The target is the C-deglycosylation enzyme beta subunit from Eubacteriales.

Target sequence: MDVPFKTIIRKSIGMGQNDPDFDKIADFQGPRTRFNPLILADYGRNIYNRGQRIGYCLDIRICGYRGLPINQIRALTFEVDGVAIPEESLSIWYENRQHPFADVGTDKIEINWFWKYGDYLRIFIEVPGGIEQGIHDVKFGLALRDHYSSTAYCAKPVTIV

Starting minibinder: GSYEDETAEELKEAITELVAELHDYRQKAAEKGTPPEEIKAVEGEYIREIQELLERLDAVEAA

Modelled complex:
Amino acid sequence: MDVPFKTIIRKSIGMGQNDPDFDKIADFQGPRTRFNPLILADYGRNIYNRGQRIGYCLDIRICGYRGLPINQIRALTFEVDGVAIPEESLSIWYENRQHPFADVGTDKIEINWFWKYGDYLRIFIEVPGGIEQGIHDVKFGLALRDHYSSTAYCAKPVTIV
Amino acid sequence: GSYEDETAEELKEAITELVAELHDYRQKAAEKGTPPEEIKAVEGEYIREIQELLERLDAVEAA
Repeated sequence: MDVPFKTIIRKSIGMGQNDPDFDKIADFQGPRTRFNPLILADYGRNIYNRGQRIGYCLDIRICGYRGLPINQIRALTFEVDGVAIPEESLSIWYENRQHPFADVGTDKIEINWFWKYGDYLRIFIEVPGGIEQGIHDVKFGLALRDHYSSTAYCAKPVTIV
Repeated sequence: GSYEDETAEELKEAITELVAELHDYRQKAAEKGTPPEEIKAVEGEYIREIQELLERLDAVEAA
């Protein structure tokens, strides 16, 4: 489904289609108001299996002010070079554990699997052949469950090697 | 090879600085209208250096 990136972000953060503040969030590429470039690392890596690229990873940080259980993540949204990344291609790799993002919020993930404040969480994007090495334009949205009410967006170049 | 004892933190800082330099270069080169083949060559040099530092970082973190 070809859905505009602003609509994807609005669904991820719970804002309505006609909310006047949404365009400030969704189109924001500059200063640090509700936009937080530090939630996404500036570089990522292709991941290899038996000498073949099987995908690539991007590293993210919590947008709030403290750590939280992985199960509290409501949404992870990526757009890379103008193309929305399917949710089913995402996996979370953290502290020697890995799960498809679809497992988040289910009983497949222990409630005490805790994302520490300041730690990068590695997001693996499964795609045959990985991605061309170089600079990519990445848009990233993160939404957390009700108790943490933290929502962040960033759009910036990311070098993937 | 290298015999220097670089820490993981030193390597991460070096990688971060190279990436920032690359992104700044790309933005300025685009503003100047630098020929695409020149941009690609400079980007390739940065990518190679970043890969070398990442390999060294992987080795340090595996130890």

All structures here were generated by a model, and the binding effects were predicted from them, not measured.

The first edit, H23N, replaced a histidine on the binder's first helix that packed against target D42, I135, P157 and V158 and hydrogen-bonded to T159. With it introduced, what we saw was much looser predicted binding. Asparagine only grazed I135, P157 and T159, and the hydrogen bond was gone. It was probably too small to fill the space the ring had occupied.

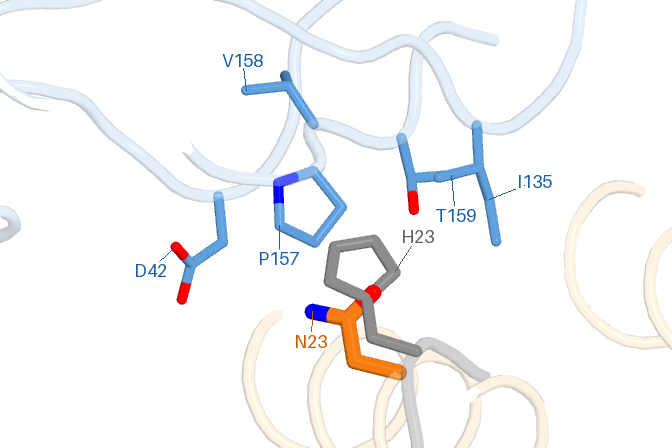
H23N with target D42, I135, P157, V158 and T159, showing the old side chain in gray, the new one in orange and target residues in blue. Dashes in these pictures mark polar contacts in a single prediction; the text counts only contacts that most of the models share.

R26M changed a first-helix arginine that rested on target I135. It was evaluated for its effect on binding, and the computed call was strongly unfavorable. The model could not place this mutant reliably. Methionine keeps a long, greasy chain, so the loss hinted that arginine's charged tip mattered.

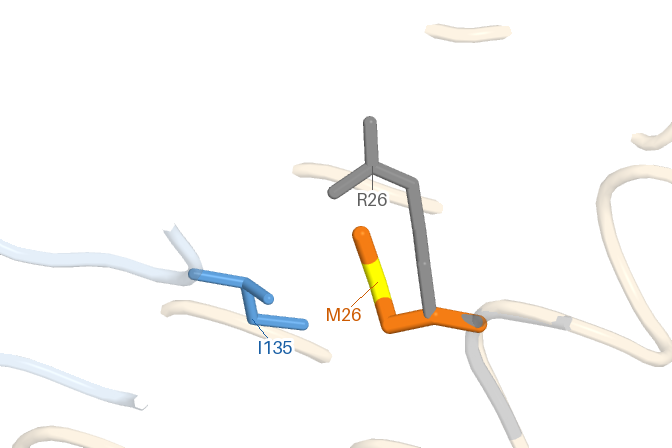
R26M laid onto the template's pose, with target I135.

L22H swapped a first-helix leucine that lay against target I135 and T159. In this mutant, predicted binding was greatly diminished. Histidine kept I135 but lost T159, and a flat, polar ring was likely a poor substitute for leucine on this largely nonpolar patch.

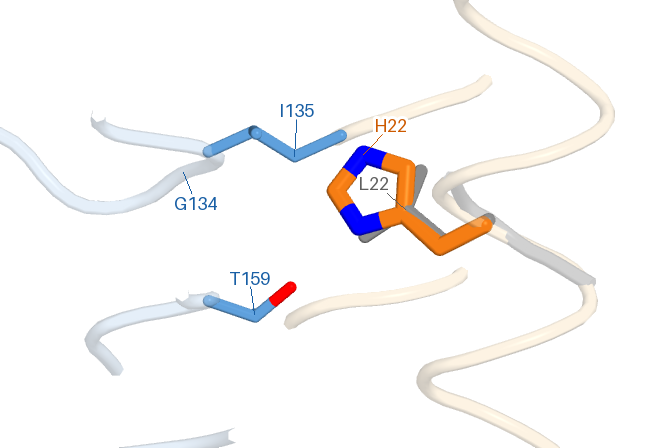
L22H with target G134, I135 and T159, the old binder laid onto the new pose.

H23Y put tyrosine in place of the histidine that spanned target D42, I135 and P157 through T159. What we saw was looser predicted binding, though the drop was smaller than with asparagine. Tyrosine packed on I135 and P157 and hydrogen-bonded to T159 and to the backbones of D42, P157 and T159, but no longer packed on D42 or V158. The extra hydrogen bonds apparently could not make up for histidine's fit.

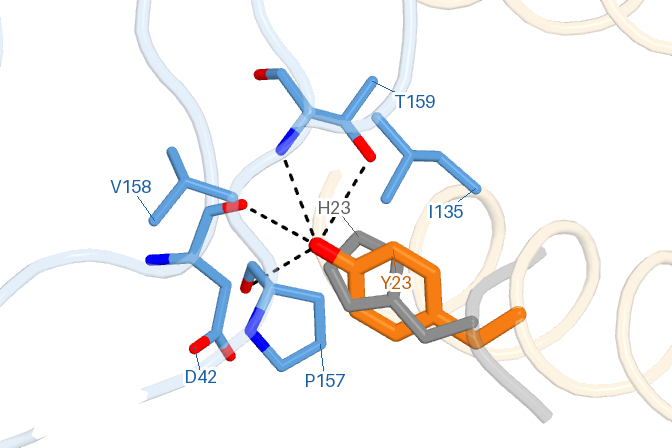
H23Y with target D42, I135, P157, V158 and T159.

D58K reversed the charge of a second-helix aspartate that formed a salt bridge with target R45. The predicted effect on binding was unfavorable. Lysine found no lasting partner on the target, and it presumably traded an attraction to R45 for a repulsion.

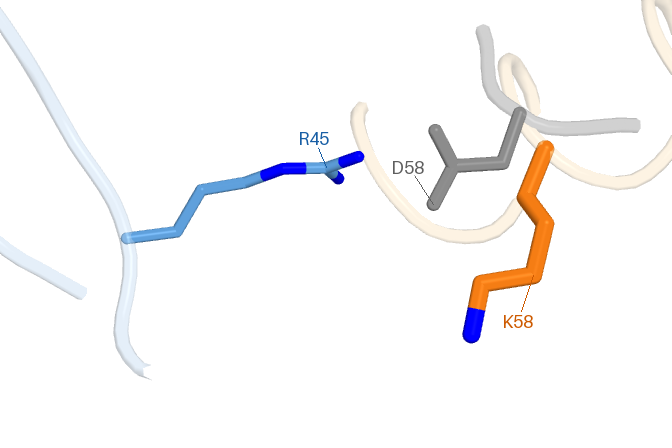
D58K with target R45.

D58N replaced the same salt-bridging aspartate with a neutral residue of similar shape. Predicted binding was diminished. Asparagine still hydrogen-bonded to target R45, so together with the lysine result, this suggested that the negative charge itself was useful.

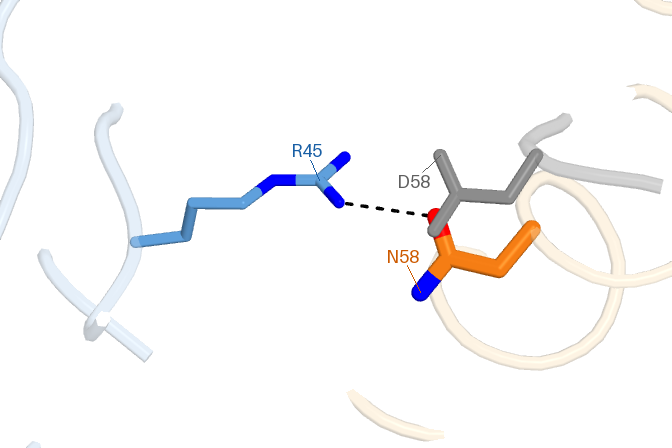
D58N with target R45.

I47Y enlarged a second-helix isoleucine that touched target Q133, G134 and V161. On introducing it, we saw looser binding in the prediction. Tyrosine kept those contacts and added T159, while binder L54 picked up target Y43. However, binder V19 lost target Y43, and binder H23 lost V158. The bulky ring may have shifted the binder at the first helix's expense.

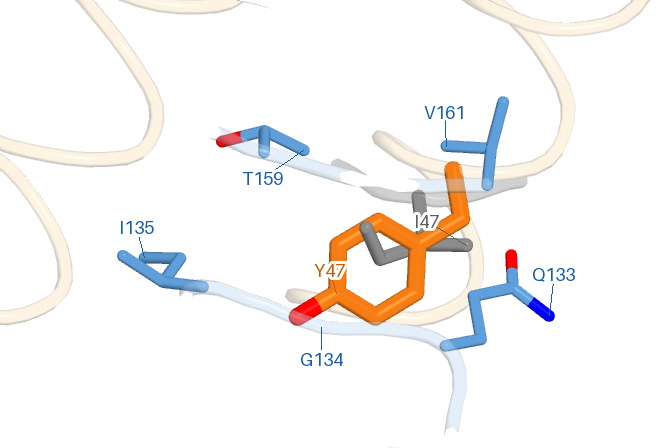
I47Y with target Q133, G134, I135, T159 and V161.

R26W put a large aromatic where arginine had leaned on target I135. The call on predicted binding was strongly unfavorable, and no dependable bound structure emerged. As with methionine, a hydrophobic side chain seemed unable to do arginine's job.

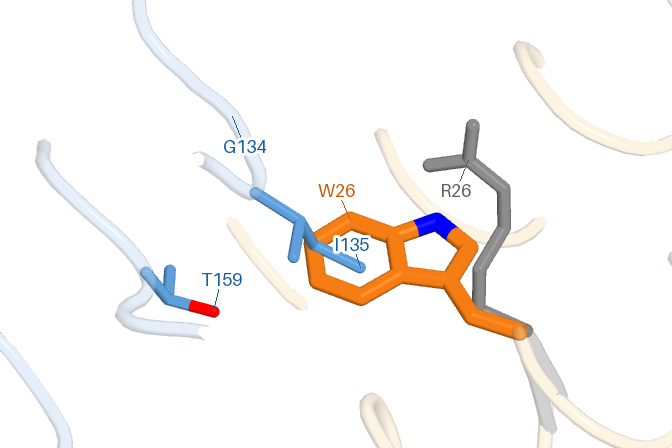
R26W laid onto the template's pose, with target G134, I135 and T159.

I47Q brought a polar amide to the isoleucine's spot against target Q133, G134 and V161. Modelled binding was sharply diminished. Glutamine kept V161 and hydrogen-bonded to the backbone of target I160, but lost Q133 and G134. That bond was probably poor compensation for the lost nonpolar packing.

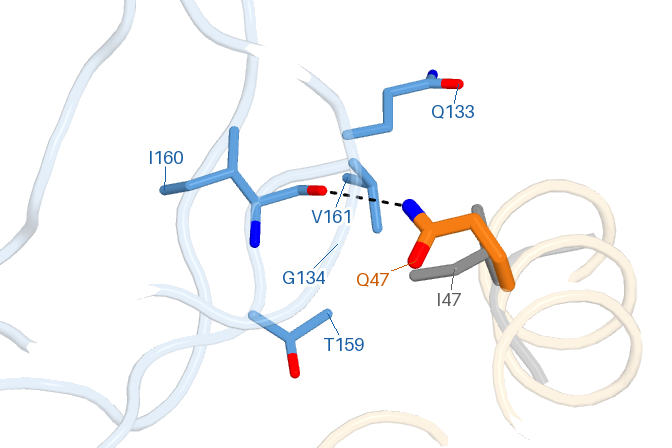
I47Q with target Q133, G134, T159, I160 and V161.

I47V trimmed one carbon from that isoleucine, which had contacted target Q133, G134 and V161. What we saw was tighter predicted binding, and this mutant became the template. Valine held Q133 and V161 and let go of G134. Binder E43, one helical turn away, now packed on G134 and hydrogen-bonded to the backbone of I135. The smaller side chain plausibly let the helix settle closer while keeping the site nonpolar.

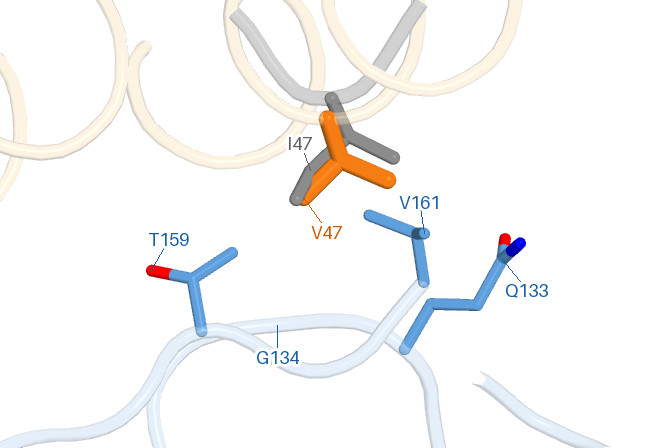
I47V with target Q133, G134, T159 and V161.

L22Y, made on the new template, replaced the leucine lying on target I135 and T159. Its computed effect on binding was strongly unfavorable. Tyrosine touched both residues, and binder Q51 gained target V161, but the neighbors suffered. Binder H23 lost V158, binder E43 lost its backbone hydrogen bond, and binder R26 lost a salt bridge to target D137 that was present in this template. As with histidine, a ring seemed to fit poorly where leucine had sat.

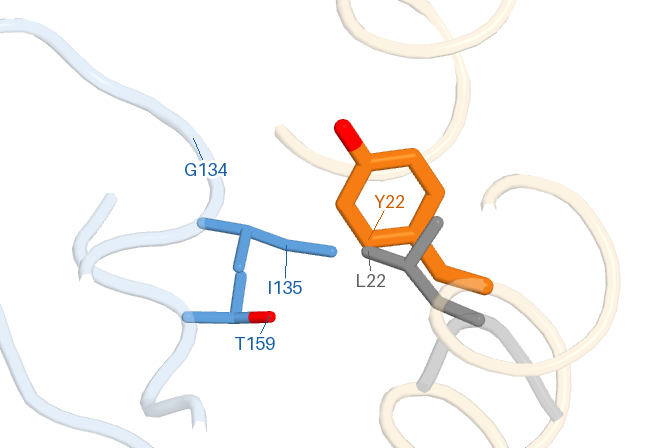
L22Y with target G134, I135 and T159.

V19Y enlarged a first-helix valine that packed against target D42 and Y43. Predicted binding was greatly diminished. The model gave no trustworthy placement, so crowding by the much larger ring was only a likely explanation.

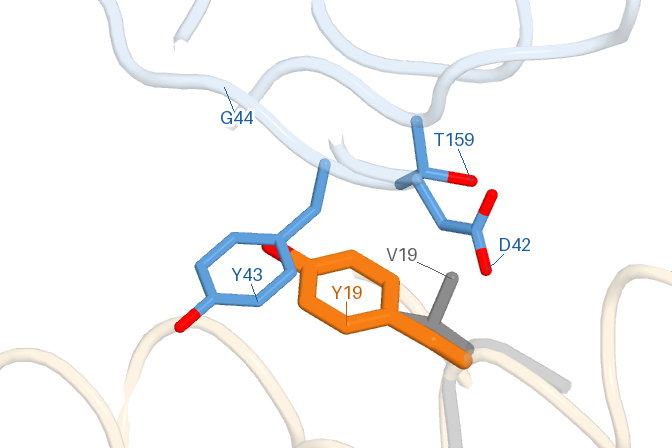
V19Y laid onto the template's pose, with target D42, Y43, G44 and T159.

V47D placed a carboxylate where valine touched target Q133 and V161. With that introduced, predicted binding was much looser, and the docking was uncertain. Burying a charge against V161 would be costly, in keeping with the poor result for glutamine.

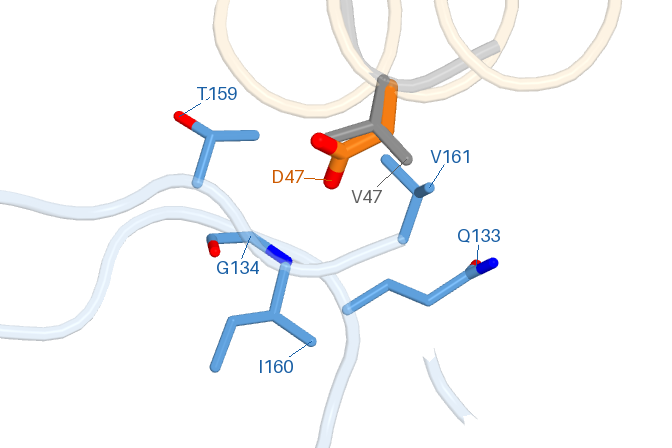
V47D laid onto the template's pose, with target Q133, G134, T159, I160 and V161.

E43D shortened the binder's second-helix glutamate, which packed on target G134 and I135 and hydrogen-bonded to the I135 backbone. The predicted effect on binding was strongly unfavorable, with no convincing complex. Since the charge was unchanged, aspartate probably lacked the reach for those contacts, and it is also a weaker helix former.

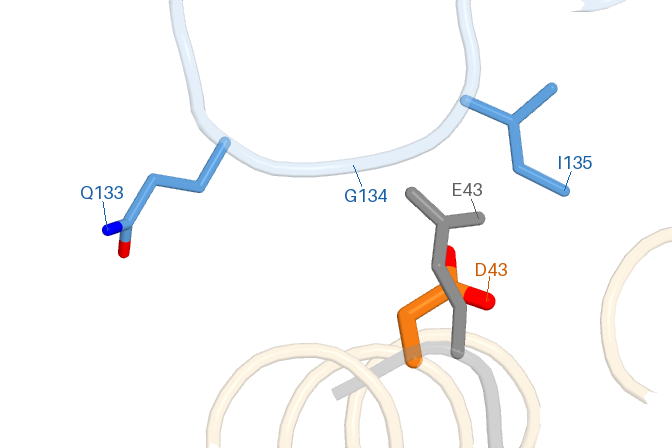
E43D with target Q133, G134 and I135.

V19A shrank the valine that sat against target D42 and Y43. Predicted binding was enhanced, and the edit joined I47V in the template. Alanine touched only D42, but binder H23 gained a hydrogen bond to the backbone of target T159. Taken with the tyrosine result, this suggested a tight spot where less bulk let the first helix sit better.

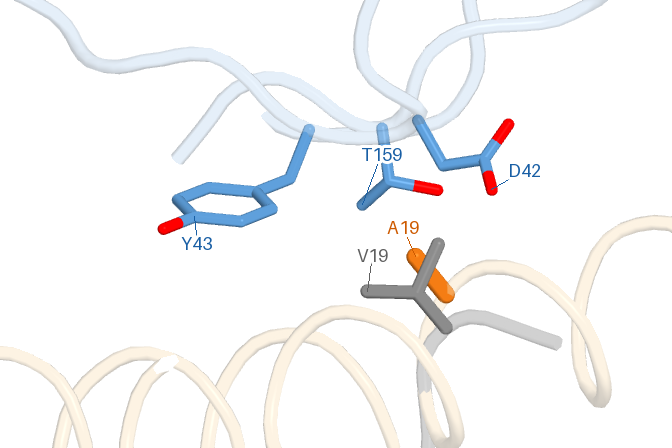
V19A with target D42, Y43 and T159.

L54F replaced a second-helix leucine that packed on target Y43 and R45 in this template. What we saw was about the same predicted binding, so the template kept leucine. Phenylalanine held both contacts and also reached V161. There seemed to be room for a ring, though the added contact brought no clear benefit.

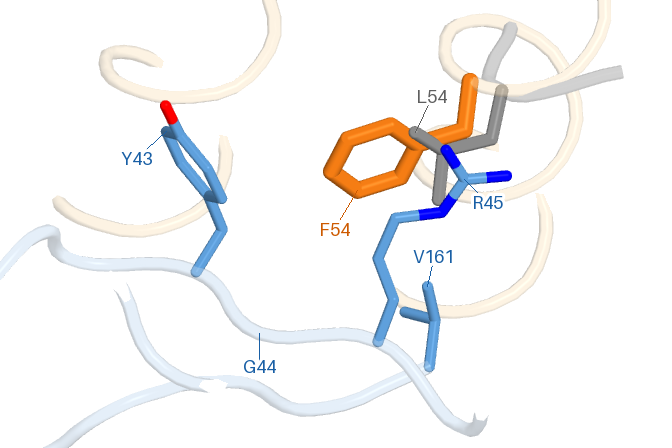
L54F with target Y43, G44, R45 and V161.

R26K kept the positive charge of the arginine that packed on target I135 and paired with D137. The computed call on binding was strongly unfavorable. Lysine still touched I135 but made no salt bridge. With methionine and tryptophan also faring badly, the site appeared to need arginine's reach and its broad guanidinium group as well as its charge.

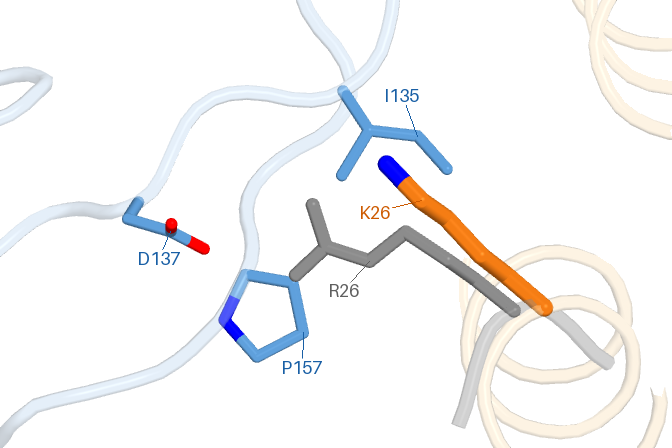
R26K with target I135, D137 and P157.

The best design overall was V19A/I47V, which had a confidently modelled interface and was predicted to bind far better than the starting minibinder.

Final sequence: GSYEDETAEELKEAITELAAELHDYRQKAAEKGTPPEEIKAVEGEYVREIQELLERLDAVEAA

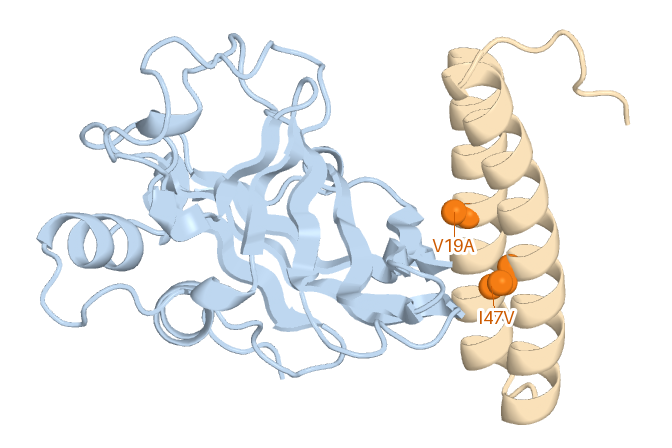
The whole final complex, with the target in pale blue, the binder in pale orange and the side chains that differ from the start as orange spheres.

For this target, the predictions favored two helices fitted closely against the strand surface around I135, T159 and V161. On the binder's first helix, that meant leucine at 22 against target I135 and T159, histidine at 23 hydrogen-bonding to T159, and arginine at 26 pairing with D137. On the second, they favored a glutamate at 43 long enough to reach the target's I135 backbone, and a negative charge at 58 opposite target R45. Binder position 54 accepted either leucine or phenylalanine.

Both predicted gains came from smaller nonpolar side chains, alanine at binder position 19 beside target D42 and valine at 47 beside target V161. Each gave up a contact of its own while a neighbor gained a backbone hydrogen bond. The predictions argued against rings at binder positions 19, 22 and 47, polar or charged groups at 47, and removing the negative charge at 58. They also disfavored every replacement tried at 23, 26 and 43, even ones as mild as R26K and E43D.